Student: The target is an archaeal ribbon-helix-helix protein of the CopG domain family.

Target sequence: MPVKTMSARFDDELYEEILEYAKEKGIPKTRALRELTKEGVRKWRLTKALTLYREGKVTLWKASRIAGFPLSKMVEIAASEKIPIHYGREDLERDFKSAFGEAV

Starting minibinder sequence: MSEEEIKELRKIFEKIIREGMKTKNKKEAADKAWEIIMDTAEDEEQMIELLFIFLEVVEEVKEEKKKK

Tutor: All the structures and binding outcomes we discuss are computed predictions, not measurements.

Student: What does the first candidate, A30V/L51V, do?

Tutor: In the binder, Ala30 on helix 2 touches target Leu92 and Glu93, and Leu51 on helix 3 touches target Tyr87 and Leu92. Predicted affinity is far higher, making this the running best. Val30 additionally reaches target Phe96, Val51 keeps only Tyr87, and binder Ile48 gains target Leu60 and Leu71. Enlarging one side chain while trimming another may seat the helices better, though neither mutation can be credited alone.

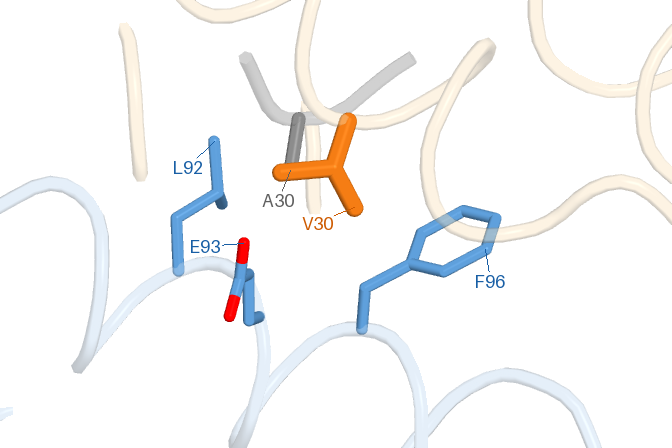
A30V beside target Leu92, Glu93 and Phe96, with the old side chain gray, the new one orange and target residues blue. These views use one predicted model apiece and draw its polar contacts as dashes; the discussion ignores those that don't recur across predictions.

Student: With both valines carried forward, what about K26E/E44K?

Tutor: Binder Lys26 lies against target Phe96 and Phe100 and forms a salt bridge with Glu102; binder Glu44 grazes target Ile85, His86 and Tyr87. Predicted affinity is about unchanged, so the running best stays. Glu26 keeps only Phe96, while Lys44 hydrogen-bonds to the Ile85 backbone. Either the salt bridge matters little or gains offset its loss.

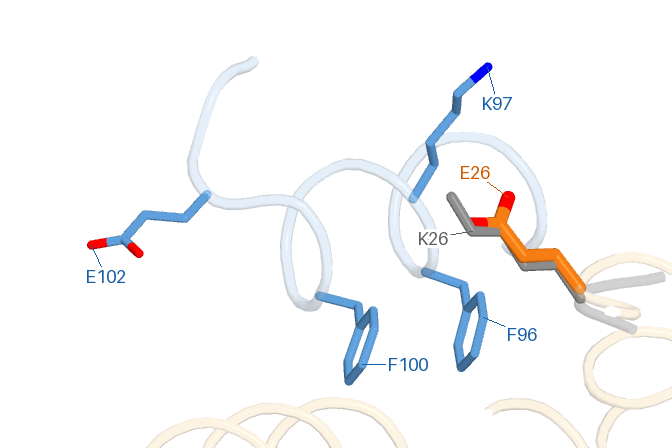
K26E with target Phe96, Lys97, Phe100 and Glu102.

Student: And E44Q/L55E?

Tutor: Binder Glu44 is peripheral, whereas Leu55 on helix 3 sits among target Trp61, Leu92 and Asp95. This scores far below the running best, and the binder cannot be placed reliably. A plausible cause is burying a negative charge in a largely hydrophobic site beside the acidic Asp95.

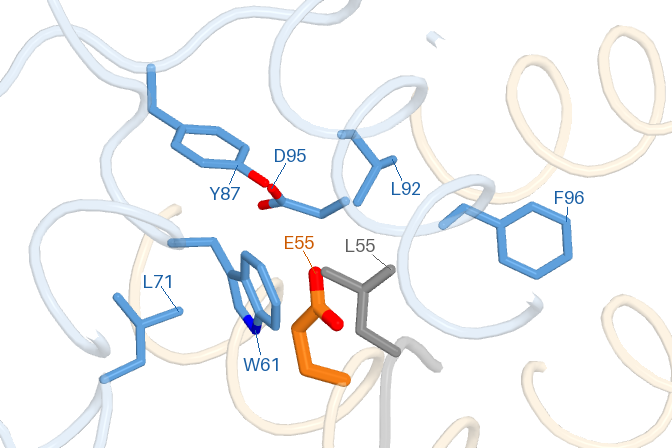
L55E among target residues including Trp61, Leu92 and Asp95.

Student: How does F52L/K62I fare?

Tutor: On binder helix 3, Phe52 contacts target Leu60, Trp61, Ser64 and Leu71, and Lys62 meets target Phe100. The pair is expected to reduce affinity sharply. Leu52 touches only target Leu71 and Val75, Ile62 adds target Ala99, and binder Ile48 loses its former partners. Packing along the helix seems to shift, but either mutation could be responsible.

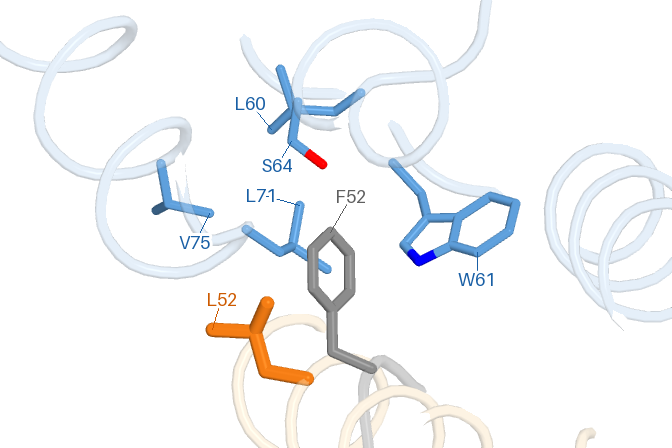
F52L with target Leu60, Trp61, Ser64, Leu71 and Val75.

Student: What happens with V30L/F52A?

Tutor: Binder Val30 rests against target Leu92, Glu93 and Phe96, and binder Phe52 covers the patch around target Trp61. Predicted affinity is lower than for the running best. Leu30 keeps those partners and adds target Arg89, while Ala52 retains just Leu71. Lost packing at 52 may be the cost, although the larger leucine could also fit less well.

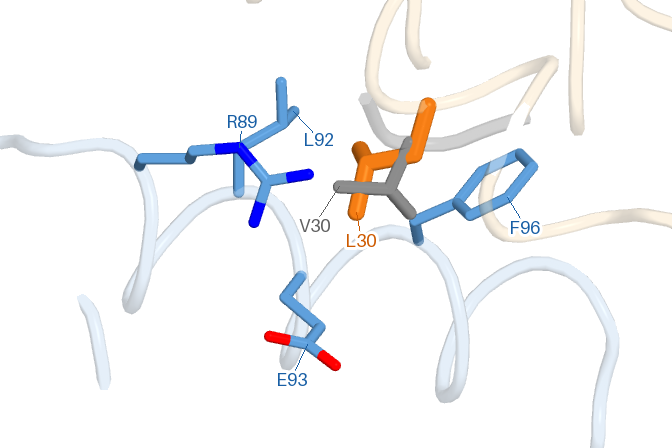
V30L beside target Arg89, Leu92, Glu93 and Phe96.

Student: What about V30A/M47L?

Tutor: This returns binder Val30, which reaches target Phe96, to alanine and replaces binder Met47, which leans on target Tyr87. It scores far below the running best. Ala30 holds only target Glu93, and Leu47 hardly reaches Tyr87. That fits a useful space-filling role for valine, though the methionine's loss may contribute.

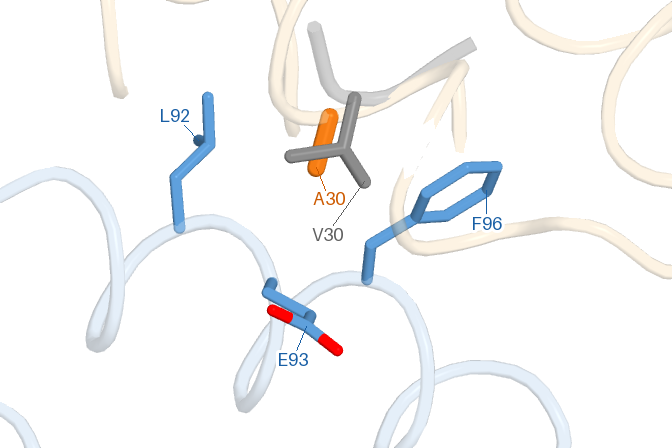
V30A with target Leu92, Glu93 and Phe96.

Student: And F52E/K62V?

Tutor: Binder Phe52 spans target Leu60, Trp61, Ser64 and Leu71; binder Lys62 touches target Phe100. The candidate scores about level with the running best and is not kept. Glu52 contacts target Pro70 and Leu71 and hydrogen-bonds to the Leu71 backbone, while Val62 keeps Phe100. The ring is therefore replaceable here, perhaps because the hydrogen bond or the valine compensates.

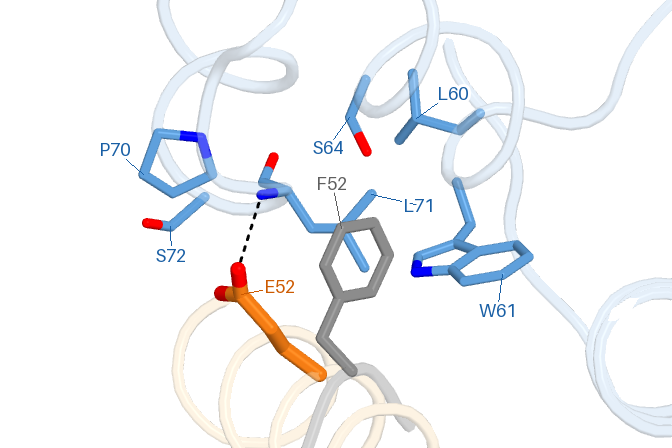
F52E with target residues including Trp61, Pro70 and Leu71.

Student: What does K26A/E49Q do?

Tutor: Binder Lys26 meets target Phe96, Phe100 and Glu102, and binder Glu49 on helix 3 lies against target Leu71. Predicted affinity is much lower, with no dependable arrangement of the complex. Since glutamate was tolerated at 26, side-chain length may matter more than charge there, but E49Q could equally be at fault.

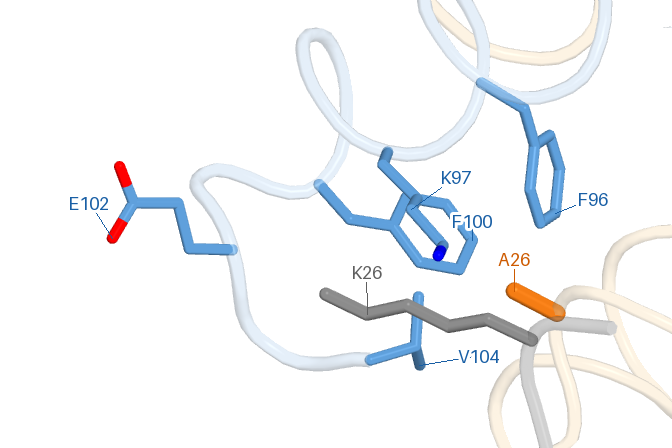
K26A near target residues including Phe96, Phe100 and Glu102.

Student: How about A29E/E44K?

Tutor: Binder Ala29 on helix 2 just brushes target Phe96, and binder Glu44 skims target Ile85 through Tyr87. These mutations are expected to reduce affinity greatly. Glu29 still makes little contact, Lys44 again bonds to the Ile85 backbone, and binder Glu59 loses its salt bridge to target Arg65. E44K appeared in a neutral candidate, so suspicion falls on placing a charge near Phe96, though the contacts give no clear explanation.

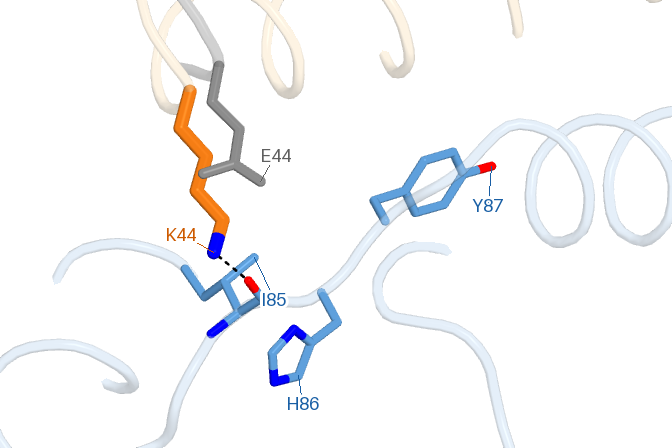
E44K beside target Ile85, His86 and Tyr87.

Student: What comes of L55K/V58Y?

Tutor: On binder helix 3, Leu55 touches target Trp61, Leu92 and Asp95, and Val58 touches target Phe96, Ala99 and Phe100. The pair scores far below the running best, and its placement is too uncertain to read contacts from. Both charges at 55 have now accompanied large losses, suggesting a need for a hydrophobic residue, although the bulky tyrosine may also crowd its site.

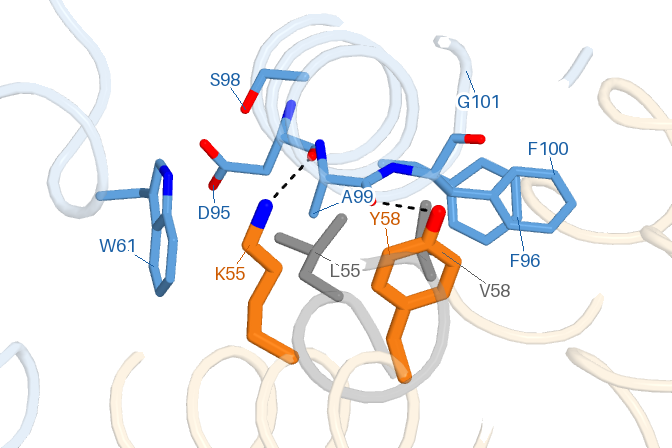
L55K/V58Y with target residues including Trp61, Asp95, Phe96 and Phe100.

Student: And D31V/I48A?

Tutor: Binder Asp31 on helix 2 forms a salt bridge with target Arg89, and binder Ile48 on helix 3 nestles among target Leu60, Leu71 and Tyr87. Predicted affinity is far lower, and no trustworthy binding mode emerges. Removing a charge pair and a hydrophobic anchor together probably costs too much; their shares cannot be separated.

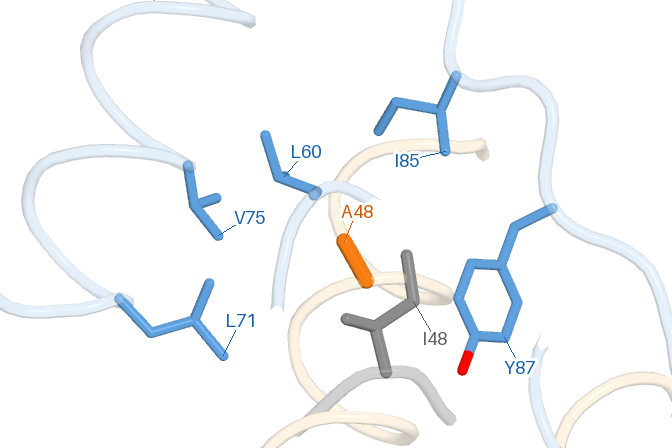
I48A among target residues including Leu60, Leu71 and Tyr87.

Student: What about I48L/K62V?

Tutor: Binder Ile48 occupies that same hydrophobic site, and binder Lys62 lies against target Phe100. This is expected to enhance affinity and becomes the running best. Leu48 still touches target Leu60, Leu71 and Tyr87, and Val62 still touches Phe100, so the contacts don't explain the gain. Leucine's different branching may fit more comfortably, or valine may suit the aromatic neighbor better than a charged lysine.

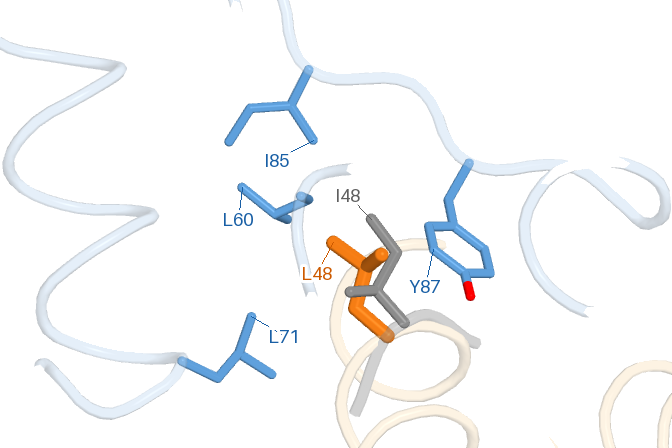
I48L with target Leu60, Leu71, Ile85 and Tyr87.

Student: Building on Leu48 and Val62, how does M47W/E49Q do?

Tutor: Binder Met47 contacts target Tyr87, and binder Glu49 contacts target Leu71. The candidate scores far below the running best, leaving the binder's position unresolved. Tryptophan may be too large beside Tyr87, but E49Q has now appeared in two large losses and is also suspect.

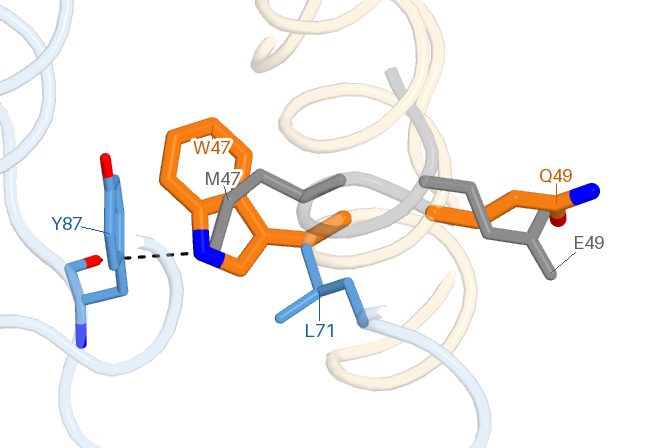
M47W/E49Q beside target Leu71 and Tyr87.

Student: And F52Y/V62I?

Tutor: Binder Phe52 lies across target Leu60, Trp61, Ser64 and Leu71, with binder Val62 against target Phe100. Predicted affinity is much lower. Tyr52 keeps only Leu71, which binder Leu48 and Glu49 both lose, and Ile62 adds target Ala99. The hydroxyl may displace the ring. However, both candidates containing Ile62 fare badly, so its extra bulk could also matter.

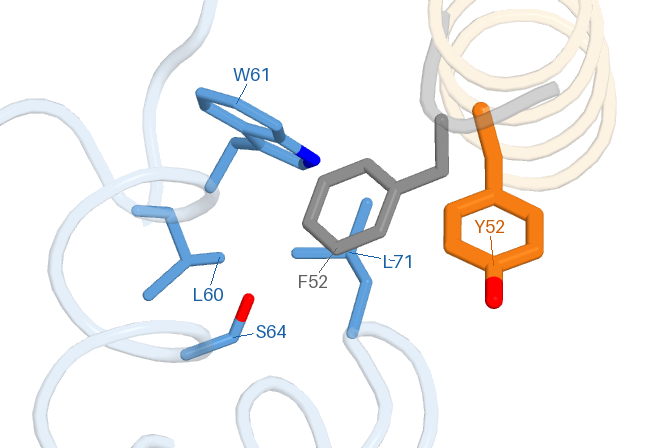
F52Y with target Leu60, Trp61, Ser64 and Leu71.

Student: What does L48Q/F54Y do?

Tutor: Binder Leu48 touches target Leu60, Leu71 and Tyr87, while Phe54 on the same helix touches target Leu92 and Phe96. The pair is expected to reduce affinity substantially. Gln48 leaves both leucines, contacting target His86 and hydrogen-bonding to the Tyr87 backbone, and Tyr54 loses Phe96. Added polarity seems to disturb hydrophobic packing more than the new bond repays.

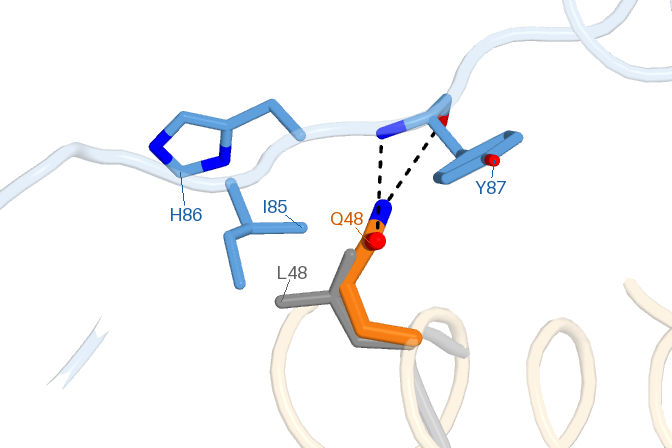
L48Q near target Ile85, His86 and Tyr87, with the old binder laid onto the new pose.

Student: How about I17N/E44T?

Tutor: Binder Ile17 on helix 1 only grazes target Phe96 and Phe100, as binder Glu44 does target Ile85 and His86. Predicted affinity stays about the same, and the running best stands. Asn17 faintly touches Phe96, and Thr44 has no consistent partner. Both positions probably contribute too little for these mutations to matter.

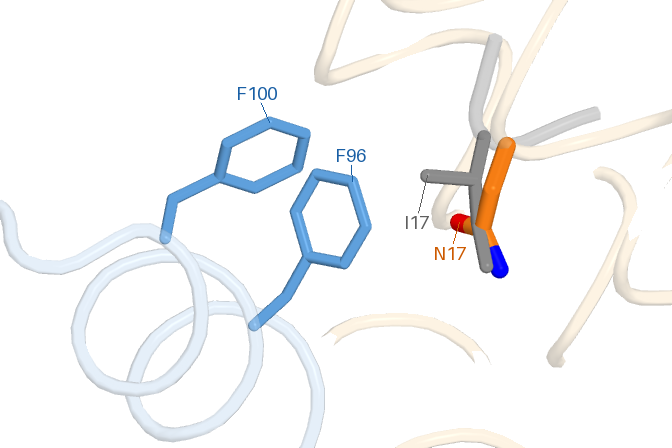
I17N near target Phe96 and Phe100.

Student: What happens with M47W/L48I?

Tutor: Binder Met47 and Leu48 both meet target Tyr87, and Leu48 also reaches target Leu60 and Leu71. This scores far below the running best, without a credible docked structure. Earlier running bests accommodated Ile48, so tryptophan's bulk is the likelier main cause.

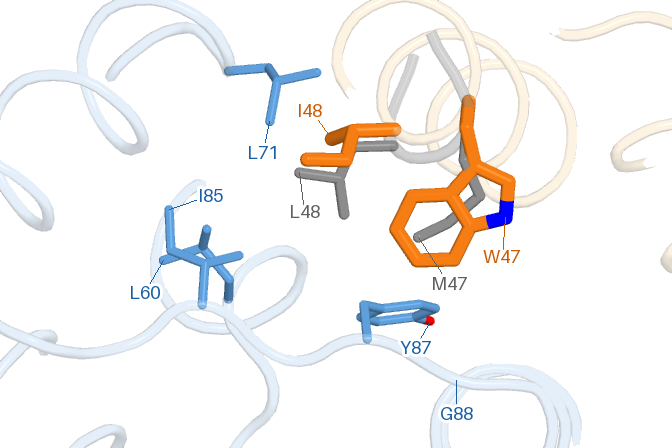
M47W/L48I with target residues including Leu60, Leu71 and Tyr87.

Student: And E45L/E59D?

Tutor: On binder helix 3, Glu45 has no stable target contact, while Glu59 touches target Trp61 and forms a salt bridge with Arg65. Predicted affinity is higher, giving a new running best. Leu45 lightly brushes target Val75, and Asp59 keeps the bridge but leaves Trp61. Binder Ile17 now settles against target Phe96, and target Ala99 passes from binder Val58 to Val62. A shorter bridging side chain or a more hydrophobic rim may help, but neither mutation is tested alone.

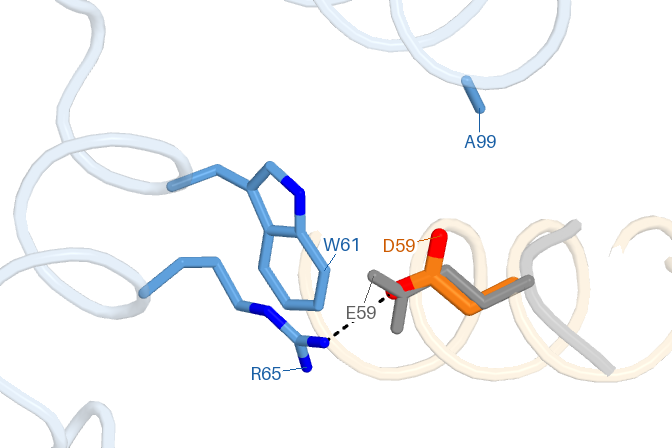
E59D with target Trp61, Arg65 and Ala99.

Student: Which design is best overall?

Tutor: That one, carrying A30V/E45L/I48L/L51V/E59D/K62V. Its predicted affinity is far higher than the starting design's, and its interface is modelled with confidence.

Final sequence: MSEEEIKELRKIFEKIIREGMKTKNKKEAVDKAWEIIMDTAEDELQMLELVFIFLEVVDEVVEEKKKK

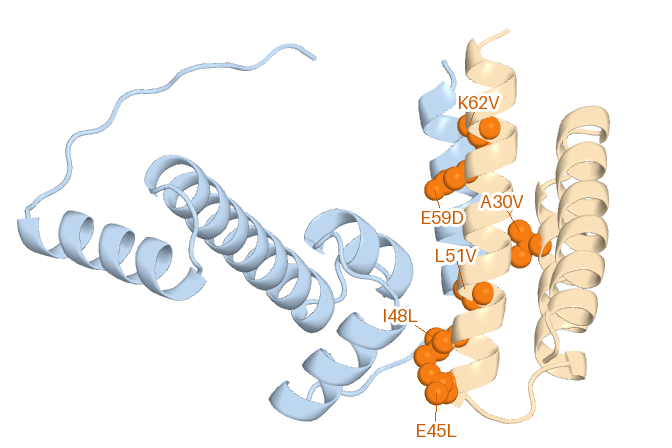
The final complex, with the target pale blue, the binder pale orange and side chains that differ from the start as orange spheres.

Student: So what does this target want from a binder?

Tutor: The predictions favor a closely fitted hydrophobic face on binder helices 2 and 3. Valine at 30, Phe54 and Val58 gather around target Phe96, and valine at 62 meets target Ala99 and Phe100. Leucine at 48 joins target Leu60, Leu71 and Tyr87, with a compact valine at 51 and the never-varied Trp34 also against Tyr87. Leucine at 55 covers target Trp61 and Leu92. Phenylalanine suits 52, though glutamate with a backbone hydrogen bond is tolerated alongside Val62.

Around that face, the favored design pairs binder Asp31 and Asp59 with target Arg89 and Arg65 and places Leu45 at the rim. Binder positions 17 and 44 look permissive.

The predictions disfavor candidates with a charge at binder position 29 or 55, a small or polar residue at 48, tryptophan at 47, glutamine at 49, isoleucine at 62, or tyrosine at 52, 54 or 58. Because the mutations come in pairs, each of these single-position preferences remains an inference.